# Side-chain changes in a minibinder for an IclR family regulator

The target is an IclR family transcriptional regulator from Nonomuraea.

Target sequence: MVVILETVAARPEGVTLSALARMVGIPKSTVHTLTQGLLATDYLYERAGLLFLGPGIELLTMPLGDHPLERLAHDELERLAADTGETAQLAVRSGDNLVVIDQVESAQEIRYAVPLRSRRPLLTTSMGKLFLADLGADELTSFLKERGELATPSGKTILAERDTIRESGVAFNLEESVAGVCAAGAAVRGASGKVVAALVVAGPAARIRPQAEAIAARLRKTAERLSDRLARG

Starting binder: SNSSFSKEDRNFRRFFEHNKKLFRVFFEKEGISKERQEEFFKEQRVILYKEMKSGKYDFFADLLDLMFENYLEFISQ

Predicted complex (target, then binder):
């Protein structure tokens, strides 16, 4: 079900029923039945034979449970975006993916942004590196082995960077996922000391690279403030 | 806080009632009686609320996928 919605979200120009069925690898008649329900609930809307995400998606992107960071983090995201000139993001882990749950876009015309609820890989994102580095050394090895990533460039990168990320509290993605895009991230920790969220600043490589250390320093301070507030209750 | 608990329960109710519409479309195409549909919804409300409280997942989208998996099992009997 969610795979259908994500596939439609990846195509902002719209997608036909036939293309959707091909992309998700499900029989067209089955996708047609599912789509009827998704249209009836406003999870999708249709225009000129194309399917788009509808306003009902807001129900699916609501967090389960209490996310204390939602209230506190938005103002910090606004401050990060204003101070860096780049897009600021808050992300949490869901399974093997990260989900951007809040974002304040850069005021610049050329900027990096993602749809809310977009899934991002753990292995190639600055935010994913923060969660993976928080694993114990044996846990990280097992995670990578189970997914066939132990010998891949991404797997080798996180293994090499783990201790540095743990010591500094920051991680970088310097065009590792998208050519021309760089990001820096800092870990937000819960009362137990575990990473519960990532703060990220992302944008064009030409703007991020010259500022990378300053952005990281700002992210670390912001993440420490949010972590302290979470620990206090 | 009291407002936190109320908000979570209200959001679950909104989610669940909205998705009853989705599964009624599916059930109607399968020819499942209204009585059988209500049995499914009563069971799912309990299961999904428990999963929401477990802390295993972070978003209502995860509960939708679980409900759909249970639906497929239900109609396959």
């Amino acid at each position: 079900m969610v795979v259908i919605l994500e596939t439609v979200a990846a195509r902002p120009e719209g997608v036909t029923l036939s293309a959707l069925a091909r992309m998700v690898g499900i029989p067209k008649s089955t996708v047609h039945t599912l789509t009827q329900g998704l249209l009836a609930t406003d999870y999708l809307y249709e225009r000129a034979g194309l399917l788009f995400l509808g306003p009902g998606i807001e129900l699916l992107t609501m967090p389960l449970g209490d996310h204390p960071l939602e209230r506190l983090a938005h103002d910090e995201l606004e401050r990060l975006a204003a101070d860096t000139g780049e897009t600021a993001q808050l992300a949490v882990r869901s399974g093997d993916n990260l989900v951007v749950i809040d974002q304040v876009e850069s005021a610049q015309e050329i900027r990096y942004a993602v749809p809310l609820r977009s899934r991002r890989p753990l292995l190639t994102t600055s935010m994913g590196k923060l969660f993976l580095a928080d694993l114990g050394a044996d846990e990280l090895t097992s995670f990578l082995k189970e997914r066939g990533e132990l010998a891949t460039p991404s797997g080798k990168t996180i293994l090499a960077e783990r201790d540095t990320i743990r010591e500094s509290g920051v991680a970088f993605n310097l065009e590792e996922s998208v050519a021309g895009v760089c990001a820096a991230g800092a870990a937000v920790r819960g009362a137990s000391g575990k990473v519960v969220a990532a703060l990220v600043v992302a944008g064009p490589a030409a703007r991020i690279r010259p500022q990378a250390e300053a952005i990281a320093a700002r992210l670390r301070k912001t993440a420490e403030r949010l972590s302290d507030r979470l620990a206090r209750g | 806080s009291n407002s936190s608990f109320s908000k979570e329960d209200r959001n679950f109710r909104r989610f669940f009632e909205h998705n009853k519409k989705l599964f009624r479309v599916f059930f109607e195409k399968e020819g499942i009686s209204k009585e059988r549909q209500e049995e499914f919804f009563k069971e799912q409300r309990v299961i999904l609320y428990k999963e929401m409280k477990s802390g295993k997942y972070d978003f209502f989208a995860d509960l939708l996928d679980l409900m759909f998996e249970n639906y497929l099992e239900f109609i396959s009997q």

All structures and outcomes here were computed, not measured in a laboratory.

## 1. N19F, L63M, D65K

Binder Asn19, in helix 1, hydrogen-bonded to target Tyr43. In helix 3, Leu63 touched target Leu64, and Asp65 hydrogen-bonded to the backbone of target Val2. Our model estimated that these changes greatly diminished binding. No reliable pose emerged, though lost hydrogen bonds are a plausible cause. The starting design remained the template.

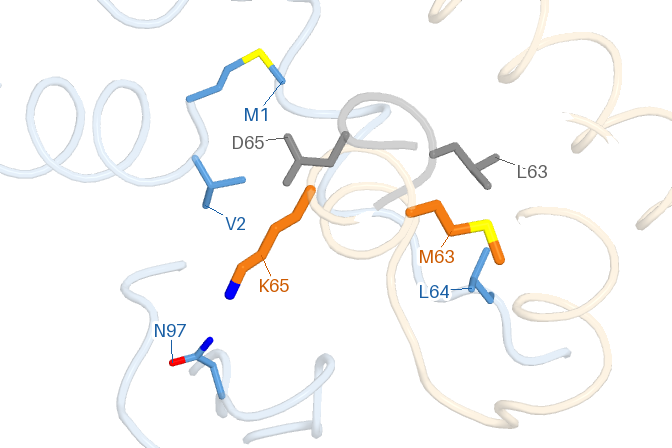
D65K and L63M near target Met1, Val2 and Leu64, with old side chains gray, new ones orange and target residues blue. Here and below, any dashes link polar atoms that lie close in one sampled model; a bond that most other predictions lack is treated as absent in the text.

## 2. D58G, F59R, A61G

In the binder's loop, Asp58 made a backbone hydrogen bond with target Leu64, and Phe59 lay against target Pro63, Val92, Val99, Ile101 and Arg117. Nearby Ala61 bonded to target Leu60. The variant was predicted to be affinity-preserving and was not adopted. Both glycines kept the backbone bonds, which need no side chain. Arg59 left the largely hydrophobic patch, surprisingly without a net cost.

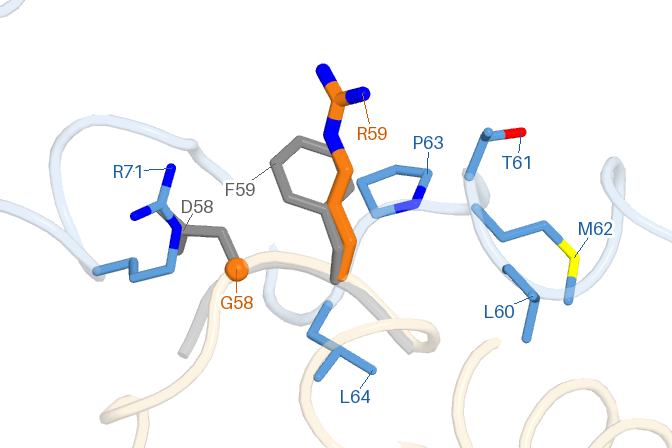
F59R and D58G near target Leu60 through Leu64, with the old binder laid onto the new pose.

## 3. F60W, D62W, D65I

In helix 3, binder Phe60 rested against target Leu60, Met62, Pro63 and Leu64, Asp62 grazed target Ser94 and Arg119, and Asp65 bonded to target Val2. Applied to the template, these changes were predicted to disfavor binding. Trp60 kept most contacts, Trp62 made no lasting one, and Ile65 lost the hydrogen bond. Helix 1 also lost contacts with target Leu59, Leu60 and Met62, perhaps displaced by the added bulk.

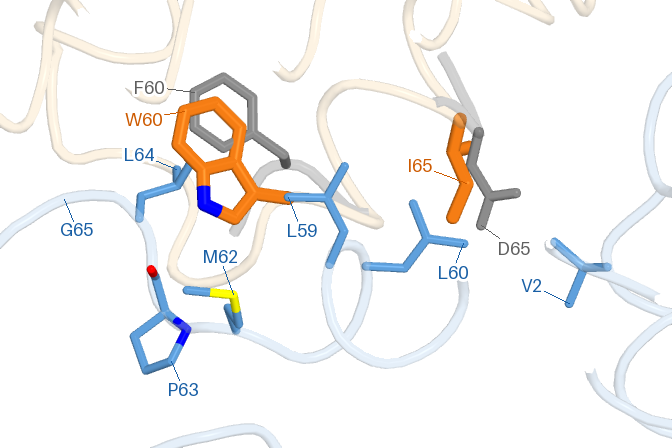
F60W and D65I near target Val2, Leu60, Met62, Pro63 and Leu64.

## 4. L64I

Binder Leu64, in helix 3, touched target Met1 and Leu60. Our model estimated that the change diminished binding. Ile64 kept target Leu60 but traded Met1 for Tyr43. Since the two side chains are isomers, shape probably mattered: isoleucine branches closer to the backbone and suits helices less well.

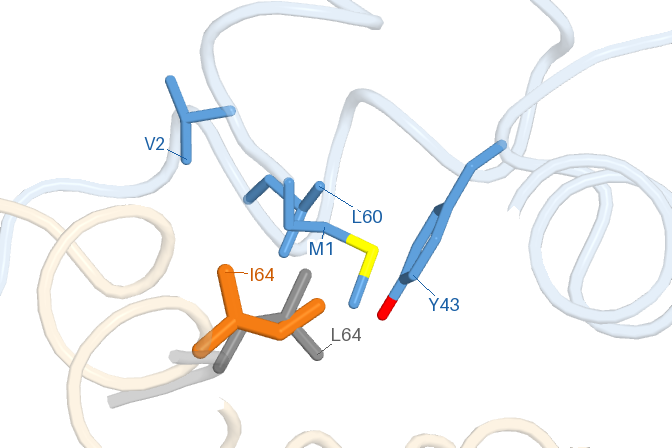
L64I near target Met1, Tyr43 and Leu60.

## 5. R14V, V25A, F68Y

In helix 1, binder Arg14 touched target Leu59, and Val25 met target Gln36 and Gly37. Phe68, in helix 3, covered target Met1 and Leu34. The variant was predicted to be affinity-lowering. Val14 only brushed its partner and Ala25 lost steady contact. Tyr68 kept both neighbors, although its hydroxyl may suit that nonpolar spot poorly.

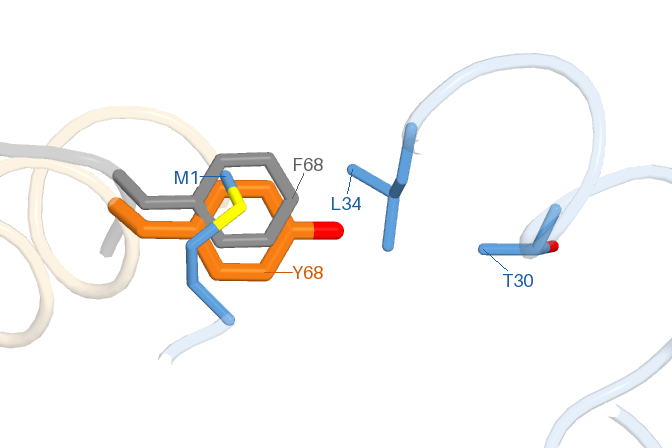
F68Y near target Met1, Thr30 and Leu34.

## 6. R14V

Here only binder Arg14, which lay against target Leu59, was replaced. The change was computed to be binding-neutral and was not kept. Valine again scarcely reached Leu59, so that contact seems dispensable. The previous candidate's loss therefore probably involved V25A or F68Y.

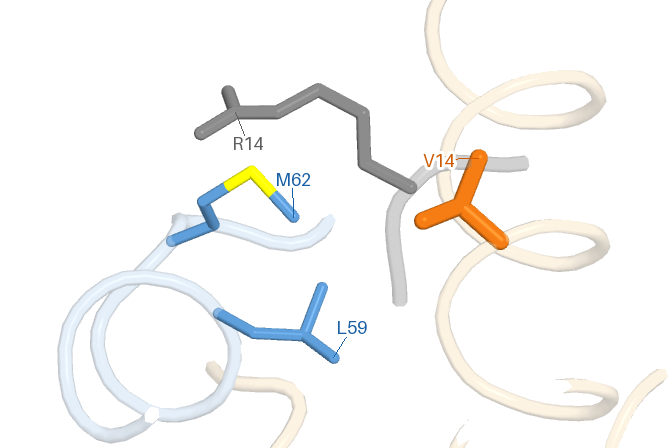
R14V near target Leu59 and Met62.

## 7. D58K

Binder Asp58 held target Leu64 through a backbone hydrogen bond. Our model estimated that lysine boosted binding, and this candidate became the template. Lys58 kept that bond, lay against target His67, Val92 and Ser94, and added a backbone hydrogen bond to Ser94. Binder Lys56 and Tyr57 also engaged target Gly95. The longer side chain probably helped seat the loop against the target's strand.

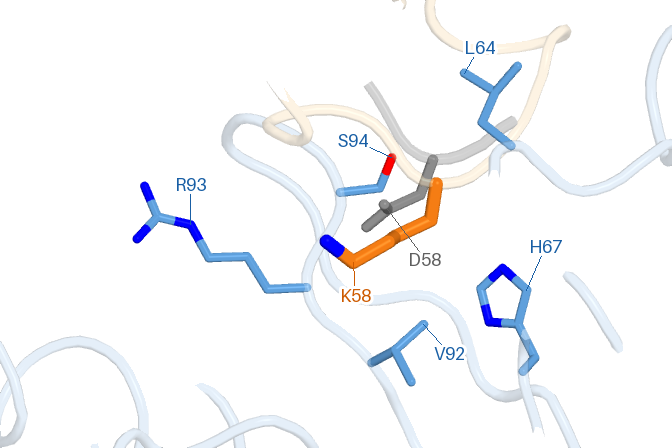
D58K near target Leu64, His67, Val92, Arg93 and Ser94.

## 8. F26K, A61R, D62L

Binder Phe26, in helix 1, covered target Met1, Thr33 and Leu34, while Ala61 sat against target Leu60. Asp62 now had a hydrogen bond to target Ser94 and a salt bridge with Arg119. The variant was predicted to be strongly affinity-lowering, with no dependable pose. Putting charges on nonpolar surfaces and removing the salt bridge could each have contributed.

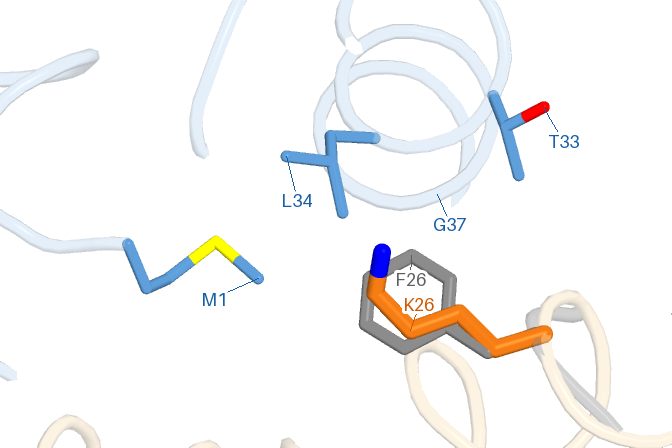
F26K near target Met1, Thr33 and Leu34, with the variant laid onto the earlier design's pose.

## 9. N19K, F26M, L64E

Binder Asn19 bonded to target Tyr43, while Phe26 and Leu64 flanked target Met1, also touching target Leu34 and Leu60 respectively. Together, the changes were predicted to disfavor binding heavily. The binder could not be placed with certainty. Burying glutamate at a hydrophobic position is a likely cause, but it was not tested alone.

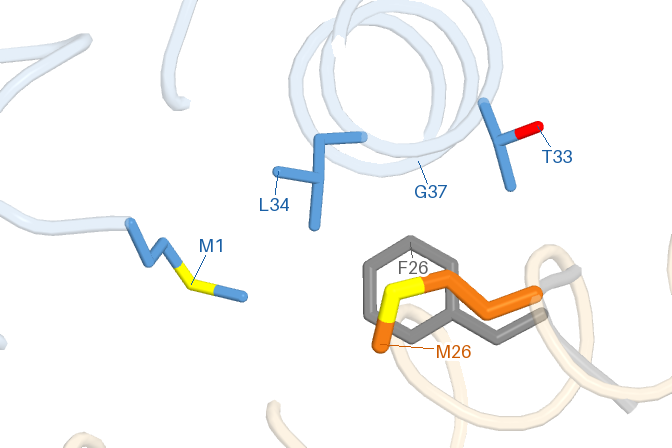
F26M near target Met1, Thr33 and Leu34.

## 10. S4A

Binder Ser4, early in helix 1, had no lasting target contact. Our model estimated that the change left binding about the same, and it was not kept. Alanine also stayed clear of the target, which probably explains the indifference.

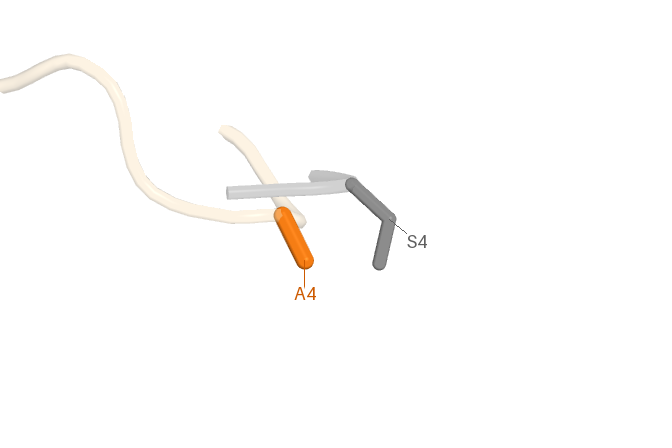
S4A, with no target residue close enough to draw.

## 11. F26P, Y57F, L63K

Binder Phe26 covered target Met1, Thr33 and Leu34, loop residue Tyr57 touched target Gly95, and Leu63 met target Leu64. The variant was predicted to be sharply affinity-lowering. Pro26 retained only Thr33, Phe57 shifted to target Leu64, and Lys63 lost steady contact. Besides giving up hydrophobic contact, proline may have distorted helix 1.

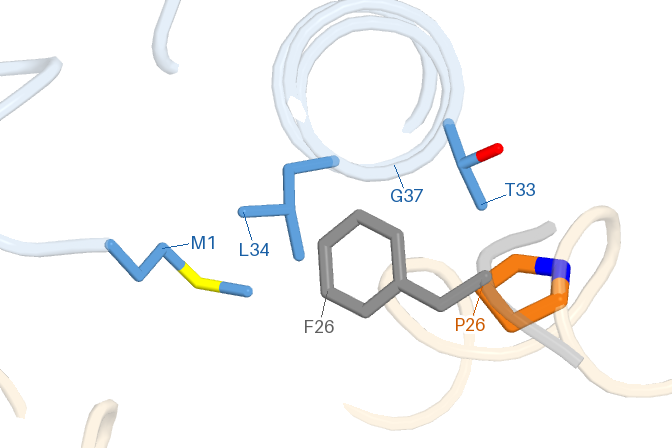
F26P near target Met1, Thr33 and Leu34.

## 12. E8V, F26L, F59Y

Binder Glu8, in helix 1, hydrogen-bonded to the backbone of target Gly65. Phe26 covered target Met1, Thr33 and Leu34, and Phe59 lay on target Pro63, Val99, Ile101 and Arg117. These changes were predicted to favor binding, and all entered the template.

Val8 lost the hydrogen bond. Leu26 kept Thr33 and Leu34, while binder Leu22 picked up Met1. Tyr59 kept the ring's contacts and added target Met62. A closer fit may explain the gain, but no single change can be credited.

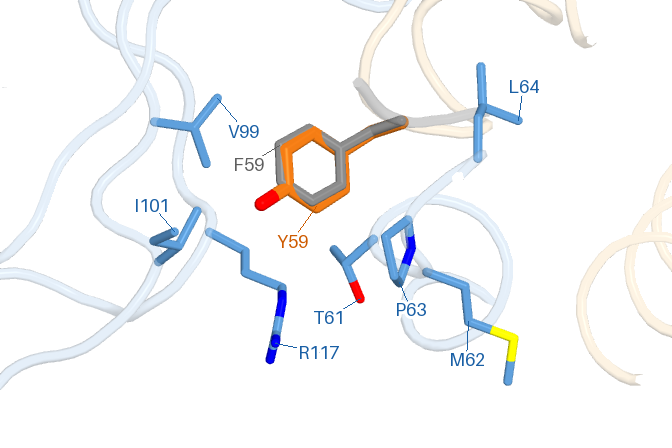
F59Y near target Met62, Pro63, Val99, Ile101 and Arg117.

## 13. H18S, Y57T, L63M

Binder His18, in helix 1, lay against target Thr41 and Tyr43 and hydrogen-bonded to the Thr41 backbone. Tyr57 grazed target Leu64 and Ser94, and Leu63 touched target Leu64. Our model estimated that the changes greatly diminished binding. Ser18, probably too short, lost the bond. Thr57 and Met63 both met target Leu64, but binder Lys58 lost its hold on target His67, Arg93 and Ser94, suggesting a shifted loop.

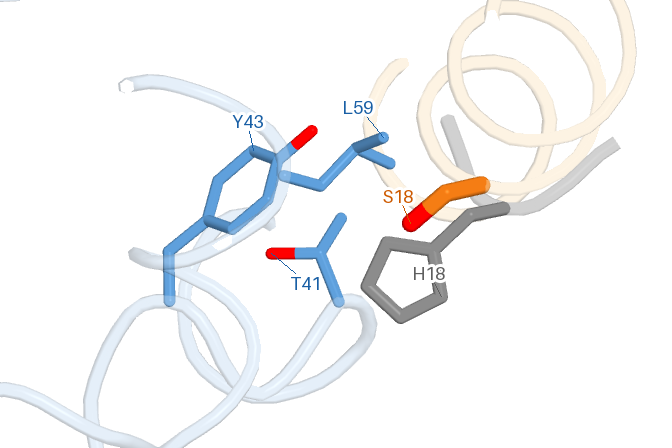
H18S near target Thr41, Tyr43 and Leu59.

## 14. F15Y, V25L, L63V

In helix 1, binder Phe15 rested on target Leu59 and Leu60, and Val25 on target Gln36 and Gly37. Leu63 touched target Leu64. The variant was predicted to be strongly affinity-lowering. Val63 kept its contact, but Tyr15 and Leu25 only skimmed their partners. These larger side chains may have fitted poorly against the target's helices.

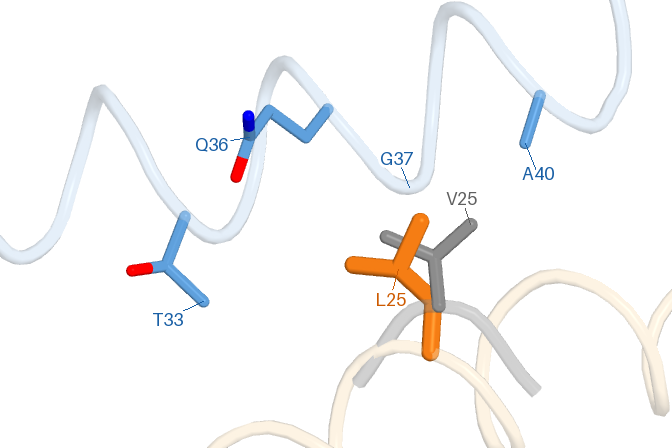
V25L near target Thr33, Gln36, Gly37 and Ala40.

## 15. S4A, M52R, L63I

Binder Ser4 made no steady contact, while Met52, in helix 2, and Leu63 both touched target Leu64. Applied to the template, the changes were computed to be binding-neutral and were not adopted. Arg52 and Ile63 both retained that contact, arginine perhaps through its aliphatic stem.

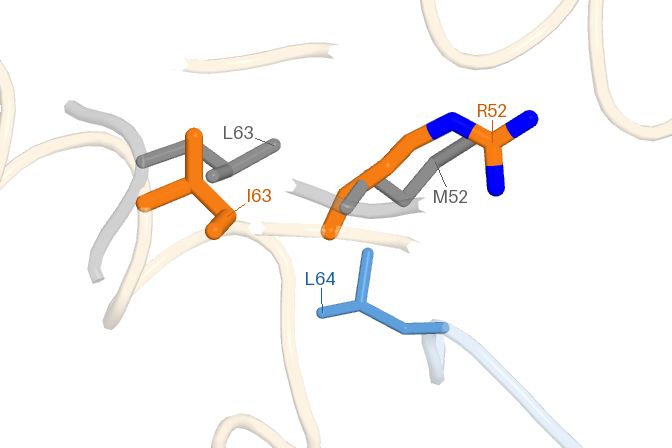
M52R and L63I near target Leu64.

## What the predictions favor

The best design was candidate 12, carrying E8V, F26L, D58K and F59Y. Its predicted binding was far better than the start's, with a confidently modelled interface.

Final binder: SNSSFSKVDRNFRRFFEHNKKLFRVLFEKEGISKERQEEFFKEQRVILYKEMKSGKYKYFADLLDLMFENYLEFISQ

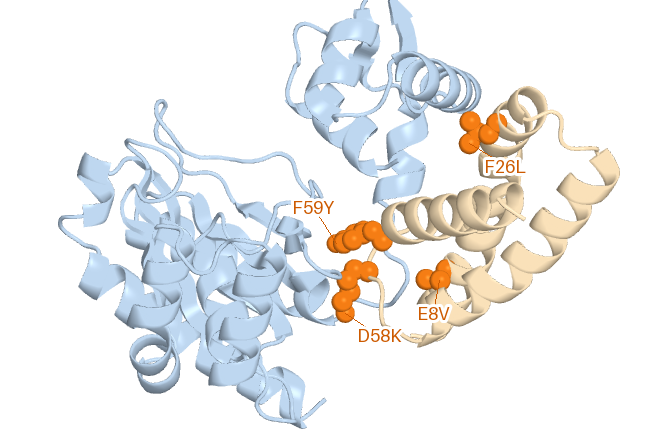
The final complex, with the target pale blue, the binder pale orange and the changed side chains as orange spheres.

The predictions favor a hydrophobic binder face, with Phe15, Leu22, Val25, Leu26, Phe60, Leu64 and Phe68 covering the target's Met1, Leu34, Gly37 and Leu59 to Leu64 stretch. In the binder's loop they favor lysine at 58, reaching target His67 and Ser94. Tyrosine at 59 fitted against target Val99 and Ile101, although an aromatic ring there was not essential.

The favored design also keeps its polar anchors: binder His18 to target Thr41, Asn19 to target Tyr43, and Asp62 and Asp65 to target Arg119. Binder positions 4, 14 and 52 appeared tolerant.

The predictions argue against isoleucine at binder position 64. With less certainty, since these changes came in groups, they also discourage charge or proline in the hydrophobic face, resizing Val25, adding hydroxyls to Phe15 or Phe68, and removing the polar anchors.